# Exploring an antibody interface with a DUF4440 protein

The target is a DUF4440 domain-containing protein from Janthinobacterium.

Target sequence: MWKSVSARSCLAAASLAALAACSTSNETAHQQSFSKAPEQLKKQIEHMDEALFGAFNACDVAAFTNYLTPDVEFYHDEGGLMLSADSQAEGLKMRCAEQSKNGELRRELVKASLEVHPIKNYGAVEIGTHNFYRTLPGKPEKLTTVAKFMHIWQQDGKQWRVSRIISYAHSAPN

Starting antibody Fv, numbered sequentially along each chain: VH: QVQLQESGPGLVKPSETLSLTCTVSGSSINDGAIHWVRQPPGKGLEGLGVISSSEMIFYNSALMSRVTISKDNSKSQVSLKMSSLTAADTAVYYCARKYGLIGMDVWGQGTTVTVSS VL: DIQMTQSPSSLSASLGDRVTISCSASQGVQVRLNWYQQKPDGTVKLLIYYISKLYSGVPSRFSGSGSGTDYTLTISSLQPEDIATYYCQQDLYWRATFGGGTKLEIK

Structure prediction before any mutation:
Amino acid sequence: MWKSVSARSCLAAASLAALAACSTSNETAHQQSFSKAPEQLKKQIEHMDEALFGAFNACDVAAFTNYLTPDVEFYHDEGGLMLSADSQAEGLKMRCAEQSKNGELRRELVKASLEVHPIKNYGAVEIGTHNFYRTLPGKPEKLTTVAKFMHIWQQDGKQWRVSRIISYAHSAPN
Amino acid sequence: QVQLQESGPGLVKPSETLSLTCTVSGSSINDGAIHWVRQPPGKGLEGLGVISSSEMIFYNSALMSRVTISKDNSKSQVSLKMSSLTAADTAVYYCARKYGLIGMDVWGQGTTVTVSS
Amino acid sequence: DIQMTQSPSSLSASLGDRVTISCSASQGVQVRLNWYQQKPDGTVKLLIYYISKLYSGVPSRFSGSGSGTDYTLTISSLQPEDIATYYCQQDLYWRATFGGGTKLEIK
Repeated sequence: MWKSVSARSCLAAASLAALAACSTSNETAHQQSFSKAPEQLKKQIEHMDEALFGAFNACDVAAFTNYLTPDVEFYHDEGGLMLSADSQAEGLKMRCAEQSKNGELRRELVKASLEVHPIKNYGAVEIGTHNFYRTLPGKPEKLTTVAKFMHIWQQDGKQWRVSRIISYAHSAPN
Repeated sequence: QVQLQESGPGLVKPSETLSLTCTVSGSSINDGAIHWVRQPPGKGLEGLGVISSSEMIFYNSALMSRVTISKDNSKSQVSLKMSSLTAADTAVYYCARKYGLIGMDVWGQGTTVTVSS
Repeated sequence: DIQMTQSPSSLSASLGDRVTISCSASQGVQVRLNWYQQKPDGTVKLLIYYISKLYSGVPSRFSGSGSGTDYTLTISSLQPEDIATYYCQQDLYWRATFGGGTKLEIK
């Protein structure tokens, strides 16, 4: 499992190296290069996060699963390790089947917390804080959980899929 | 020593609602997830549901319409309610703690519930 | 929910025998496979977690193995205190499900 996945994901994101190769004024080119490339990547990953969790929030299991690599690993501080996209799909399906009892669950990215960094020749790392809201039948929506997260995004051409999900430091809201 | 103790009525009538309480002592109630598990006479163990330390709740799908689990942190208690009782709900009811990713490592002694008119 | 099937449902063996108990899951449970011992008085204890890891205080004559959907509990040399009913259990999706149990008796 571990050995075969990384070798096939060799699409390069060489934007930083290309920008460095173009520099004639180190200070000016460096500033322009980083502000444009990091901001573009951050906007792209923010869009992908919105698409992934839009599907999660809508209980669209097929769409949610399409944003995951088949060998995705999910690390949860309370739930532990869950392997594969198929297991992620089954878990979401089960949770969504329980909505009439447990209420709807909505994940929200705290946009101000978002950090995005490139991973050379692979994709990007996304780090931040996210909120979970629950809406019980007949009740107003309530913030129930705050947690930190990290996503490892794999880029394959124009496609982005999460290969590692880490959700941790879950706590009640302050 | 972590201890779990179930409490509630021993005899209930059909169609009524069962209310059981699991009291956790010797650790914080939030050190792990609390499961409810029952065992009808002469039969095996059947999971009813679980409440995690962050109060995520997961139910046995076959019983989900009748079972509610809740937690009261101030009393160090987890509650089980089961509505629309029938004789088939006669069982010993256990609570059990899952610590981290280890299985259910601390079990209560169990409480016997008989559903009879 | 994931169904767990145990075999045999009961087993009679002599002291010192090697005993094996099988557990089959309706789908893969990854590493989320545990074994429990229930004594005749109803006391339930965790024996093995993560398929093969012995819980603290469990004698080394107990071992677990398996992968995918098929798992085995082994007692290498049956002792008198091993009279019990044994259950496999999974919780991959948090919802614990148990096998039907294997009642072990001494001949």

Every structure and every effect on binding described here comes from computation, not from an experiment.

## Heavy CDR1 and the light-chain loops

The first variant, heavy A33S in CDR1, leaves predicted binding essentially unchanged. The alanine makes no consistent contact with the target, and neither does the serine, so the added hydroxyl appears to have no partner. The starting design remains the template, the best design so far against which each new variant is compared.

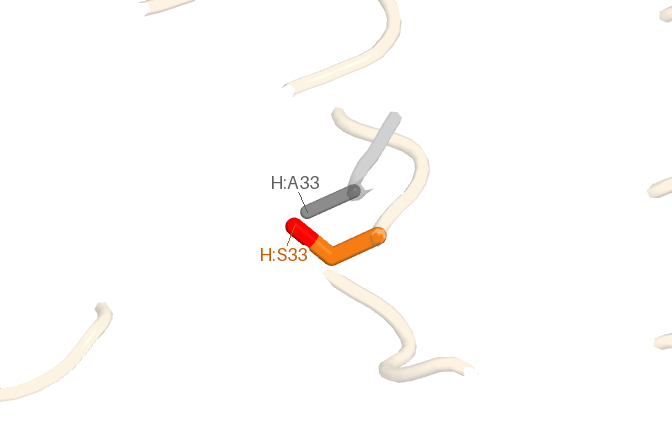
Heavy A33S, with the old side chain in gray and the new one in orange; target residues, blue in these close-ups, are too distant to be drawn here. Throughout, dashed lines are the polar contacts of just the one model drawn; the text goes by what most predictions agree on, which may be fewer bonds.

Light Y93H, in CDR3, is predicted to weaken binding greatly. The tyrosine lies against the target's loop residue M82 and helix residues S87, E90, G91 and M94, and it hydrogen bonds to S87. Histidine offers a smaller, more polar ring that may cover this surface poorly. The variant yields no reliable model of the complex, however, so its contacts are unknown.

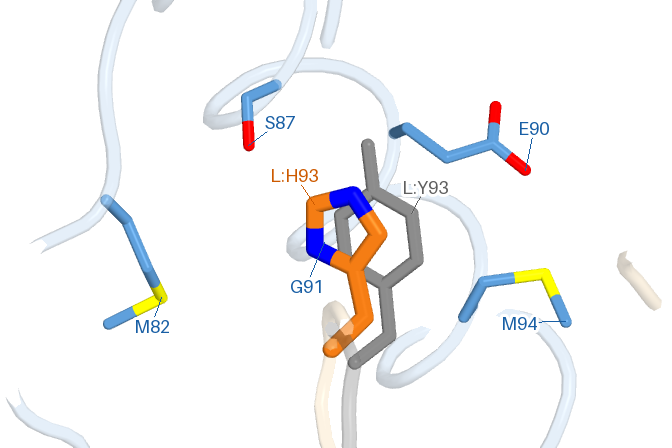
Light Y93H beside target M82, S87, E90, G91 and M94.

When heavy A33S is paired with light Q30E in CDR1, predicted binding is stronger. Light Q30 rests against target L83 and hydrogen bonds to its backbone and to target S87. The glutamate keeps all of this and adds a hydrogen bond to target S84, while heavy S33 only grazes target E78. Since A33S does little alone, the glutamate is the likelier source of the gain: a carboxylate is a good acceptor for serine hydroxyls and backbone NH groups.

Other contacts shift too. Heavy K98 gains a hydrogen bond to the backbone of target E78, heavy L101 meets target L81, and light V31 meets target L83. Meanwhile, heavy S54 and T68 lose their hydrogen bonds to target E78 and K101, respectively. Both mutations enter the template.

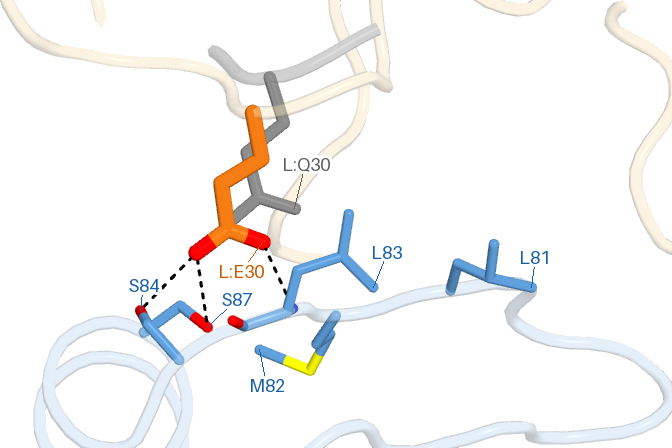
Light Q30E with target L81, M82, L83, S84 and S87.

## The light chain along the target's loop and helix

With light Y93W, predicted binding is far weaker. The tryptophan keeps most of the tyrosine's neighbors, gives up target E90, reaches target F74 and Q88, and hydrogen bonds to S87. These contacts look favorable and do not explain the result by themselves. One possibility is that the larger ring shifts how the antibody sits, since the heavy K98, heavy L101 and light V31 contacts just gained disappear while the earlier heavy S54 and T68 hydrogen bonds return.

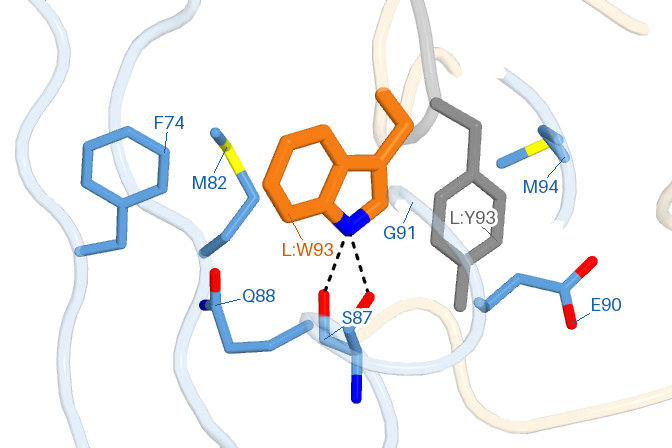
Light Y93W among target F74, M82, S87, Q88, E90, G91 and M94.

Light L93, from the mutation Y93L, is also predicted to weaken binding, though less severely. Leucine still touches target E90 and M94 but loses M82, S87 and G91. It is hydrophobic, yet it seems unable to span the loop and helix as the flat tyrosine ring does. A new backbone hydrogen bond from heavy S54 to target T145 does not appear to compensate.

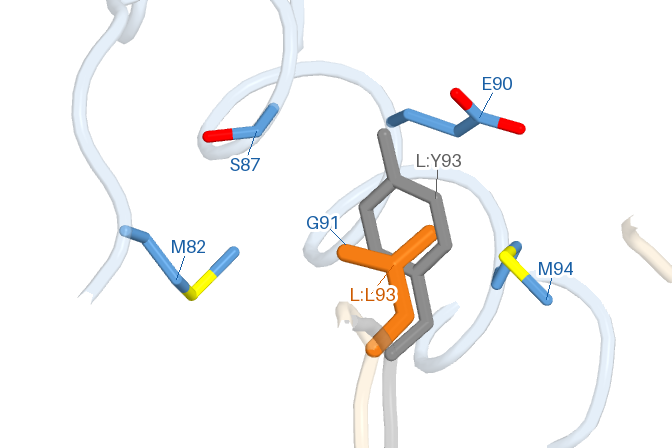
Light Y93L near target M82, S87, E90, G91 and M94.

The mutation light E30G is predicted to weaken binding sharply. Glycine removes the side chain that lies along target L83 and hydrogen bonds to S84 and S87, and it may also make CDR1 more flexible. Either change could matter, but the predicted arrangement is too uncertain to tell them apart.

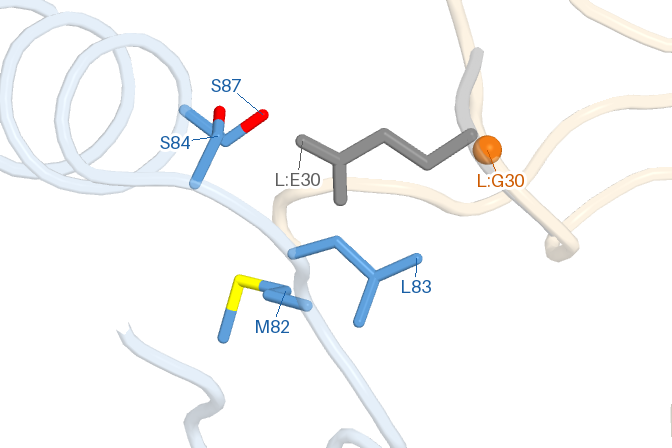
Light E30G alongside target M82, L83, S84 and S87.

Predicted binding is much weaker for light Y93T. Threonine retains only target E90 and G91, losing S87 and both methionines, M82 and M94. Its hydroxyl sits close to the backbone, and the short side chain probably leaves much of this patch uncovered. Heavy K98 also loses its hydrogen bond to target E78, although heavy S54 forms backbone hydrogen bonds with target E78 and T145.

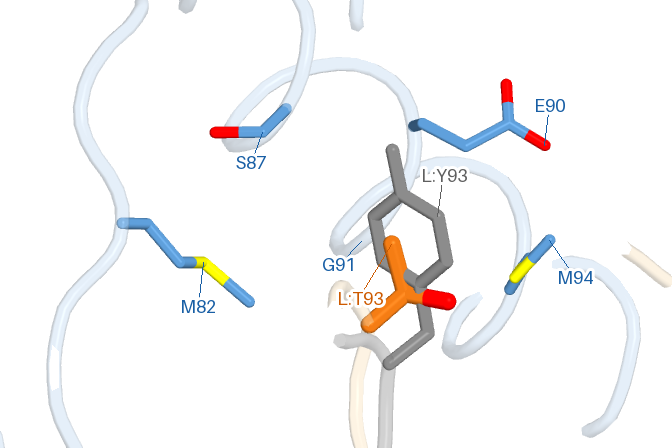
Light Y93T facing target M82, S87, E90, G91 and M94.

## Heavy CDR3 and CDR2, with light CDR1

Combining heavy L101F in CDR3 with the reversion light E30Q makes no appreciable difference to predicted binding. The phenylalanine keeps the leucine's contacts with target G80 and L81 and extends to Y75. On the light chain, glutamine gives up the hydrogen bond to target S84, and V31 slips away from target L83. A gain on one chain may cancel a loss on the other, but this variant cannot separate the effects. Neither mutation is carried forward from it.

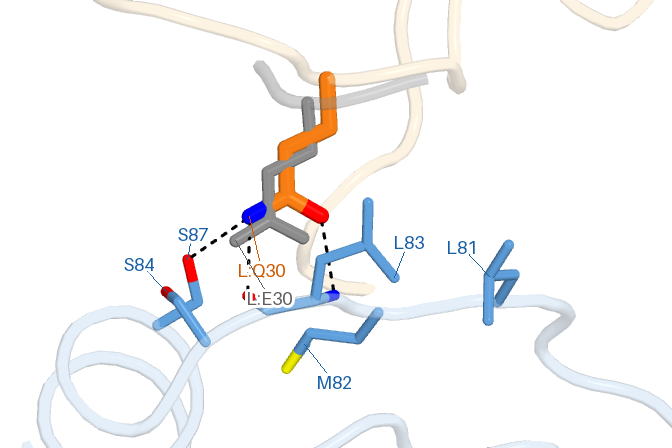
Light E30Q with target L81, M82, L83, S84 and S87.

Heavy Y59W, in CDR2, is predicted to strengthen binding. The tyrosine sits against K101 and N102 on a target helix, and tryptophan holds both while reaching E98. Lysine and glutamate carry nonpolar carbon stretches beneath their charged tips, which a broad indole ring may cover well. Nearby, heavy M56 gains contact with target R95 and R134, while heavy S54 loses touch with target T145 and light R95 with target M94. Heavy W59 joins the template.

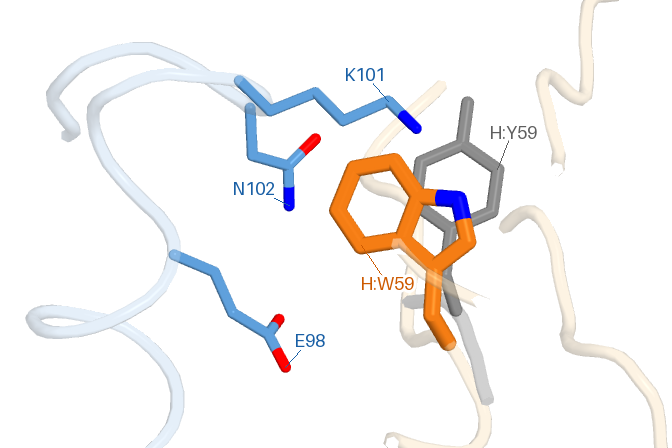
Heavy Y59W against target E98, K101 and N102.

## Light CDR1 and CDR3

For light V31L, predicted binding is dramatically weaker. The valine nestles against target L83, between light E30 and R32, which both hydrogen bond to the backbone of the same target loop. Leucine is longer and branches farther out, so it could crowd the site or disturb those neighbors. That remains a guess, because no dependable bound structure emerges.

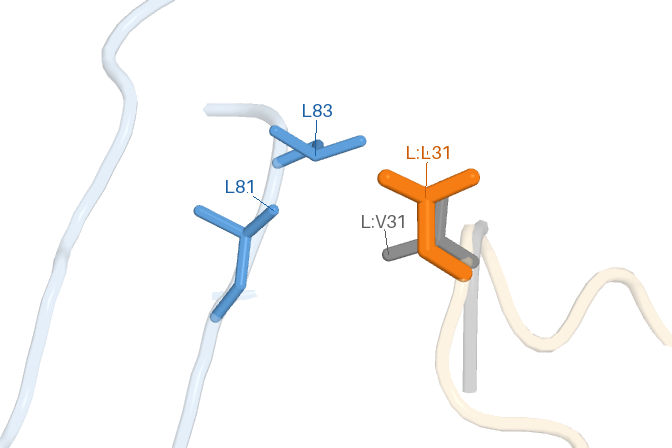
Light V31L next to target L81 and L83.

Light Y93R is likewise predicted to weaken binding by a wide margin. An arginine might seem a natural partner for target E90, but it replaces the ring that also covers M82, S87, G91 and M94 with a flexible, charged chain. The complex cannot be modelled with confidence, so there is no evidence for a salt bridge. Taken together, the replacements tried so far suggest that this site depends on tyrosine's particular size and shape.

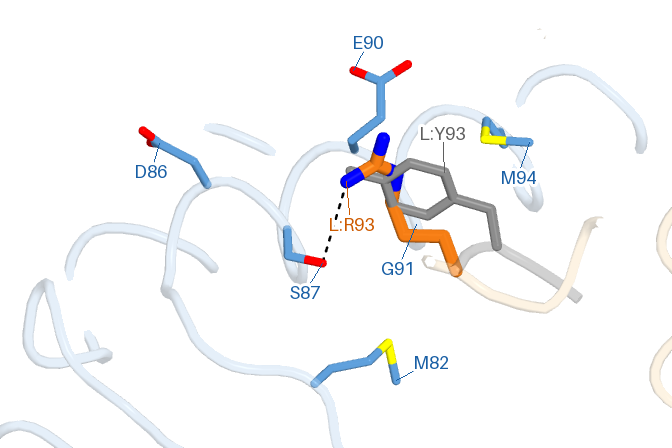
Light Y93R with target M82, D86, S87, E90, G91 and M94.

## The heavy chain around the target's strands and loop

On its own, heavy L101F is predicted to strengthen binding. The ring again adds target Y75 to the leucine's contacts with G80 and L81, and light L92 gains contact with target M82. An aromatic side chain plausibly suits this spot because it can bridge the loop and the neighboring strand's tyrosine. The result also suggests that light E30Q masked a benefit earlier, although the template then lacked heavy W59. Heavy F101 becomes part of the template.

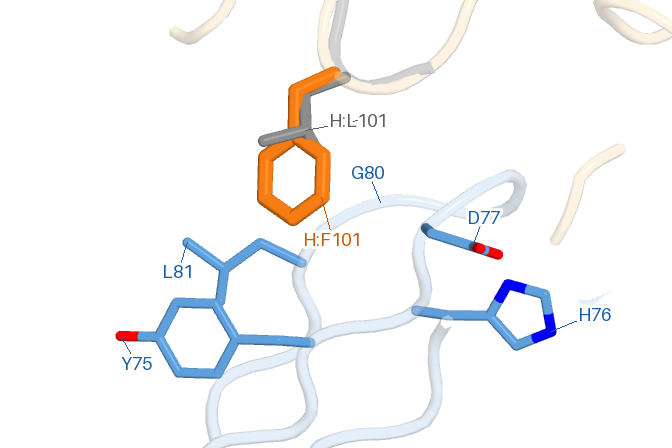
Heavy L101F beside target Y75, H76, D77, G80 and L81.

Heavy K98N, also in CDR3, gives weaker predicted binding. The lysine hydrogen bonds to the backbone of target E78, whereas the shorter, neutral asparagine makes no lasting contact with the target. Heavy F101 also loses target Y75 and L81, so the lysine may help position its own loop as well as reach across the interface.

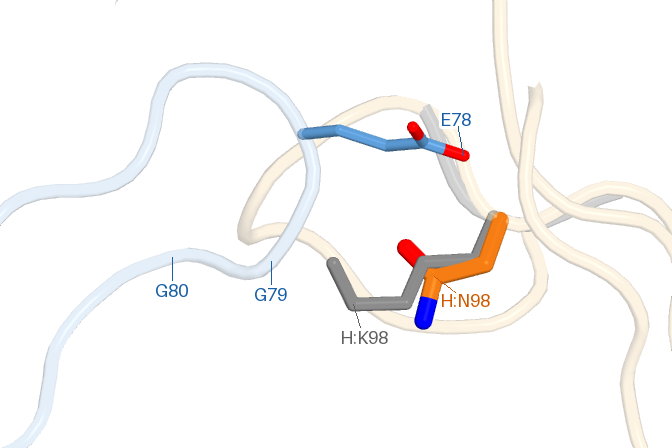
Heavy K98N near target E78, G79 and G80.

Together, heavy M56L in CDR2 and the reversion heavy F101L are predicted to weaken binding. The methionine touches target R95, N102 and R134, but leucine keeps only R134, perhaps because its branched chain has less reach. At heavy position 101, leucine retains target G80 and loses Y75 and L81. Undoing L101F probably accounts for some of the decline, leaving the effect of M56L uncertain. The template stays as it is.

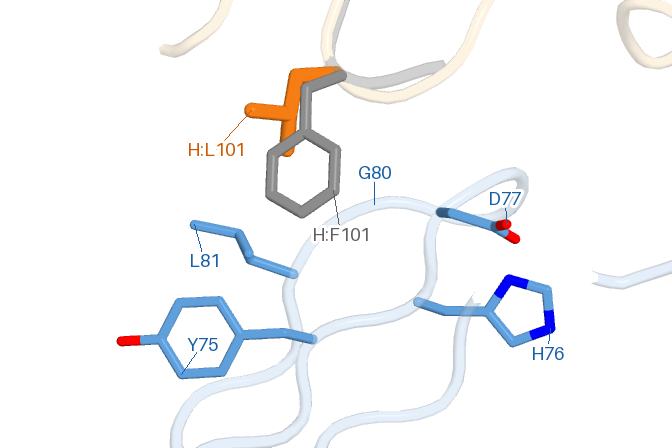
Heavy F101L with target Y75, H76, D77, G80 and L81.

## The interface as a whole

The best design carries heavy A33S, Y59W and L101F together with light Q30E. Its predicted binding is far stronger than that of the starting antibody, and its interface is modelled with confidence.

Its sequence: VH: QVQLQESGPGLVKPSETLSLTCTVSGSSINDGSIHWVRQPPGKGLEGLGVISSSEMIFWNSALMSRVTISKDNSKSQVSLKMSSLTAADTAVYYCARKYGFIGMDVWGQGTTVTVSS VL: DIQMTQSPSSLSASLGDRVTISCSASQGVEVRLNWYQQKPDGTVKLLIYYISKLYSGVPSRFSGSGSGTDYTLTISSLQPEDIATYYCQQDLYWRATFGGGTKLEIK

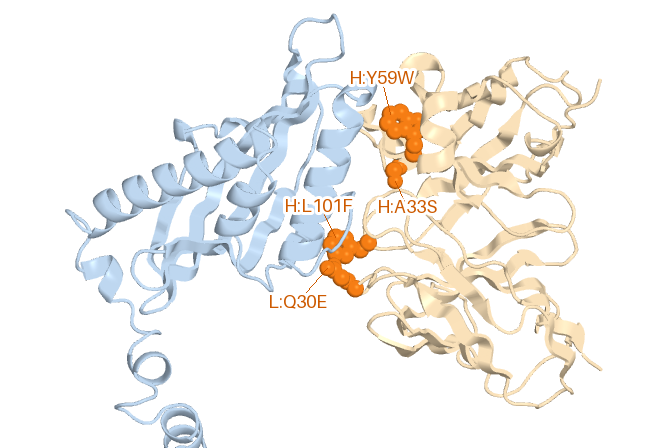
The whole complex, with the target in pale blue, the antibody in pale orange and the side chains that differ from the start as orange spheres.

The predictions favor a binder that grips the target's loop from E78 to S84 through hydrogen bonds and close nonpolar contact. That means an acceptor, preferably glutamate, at light 30 for S84 and S87, a compact valine at light 31 against L81 and L83, and a long lysine at heavy 98 for the E78 backbone. Light R32, which is never varied, also holds this loop's backbone, and the untested light R95 forms a salt bridge with target E98.

Around that loop, the predictions favor aromatic rings matched to each site: tyrosine at light 93 across target M82 and the helix from S87 to M94, phenylalanine at heavy 101 against Y75, G80 and L81, and tryptophan at heavy 59 over E98, K101 and N102. Methionine is the cautious choice at heavy 56, and heavy 33 tolerates alanine or serine. The changes to avoid are glycine at light 30, leucine at light 31, asparagine at heavy 98 and any of the tested replacements for light Y93, including the larger tryptophan.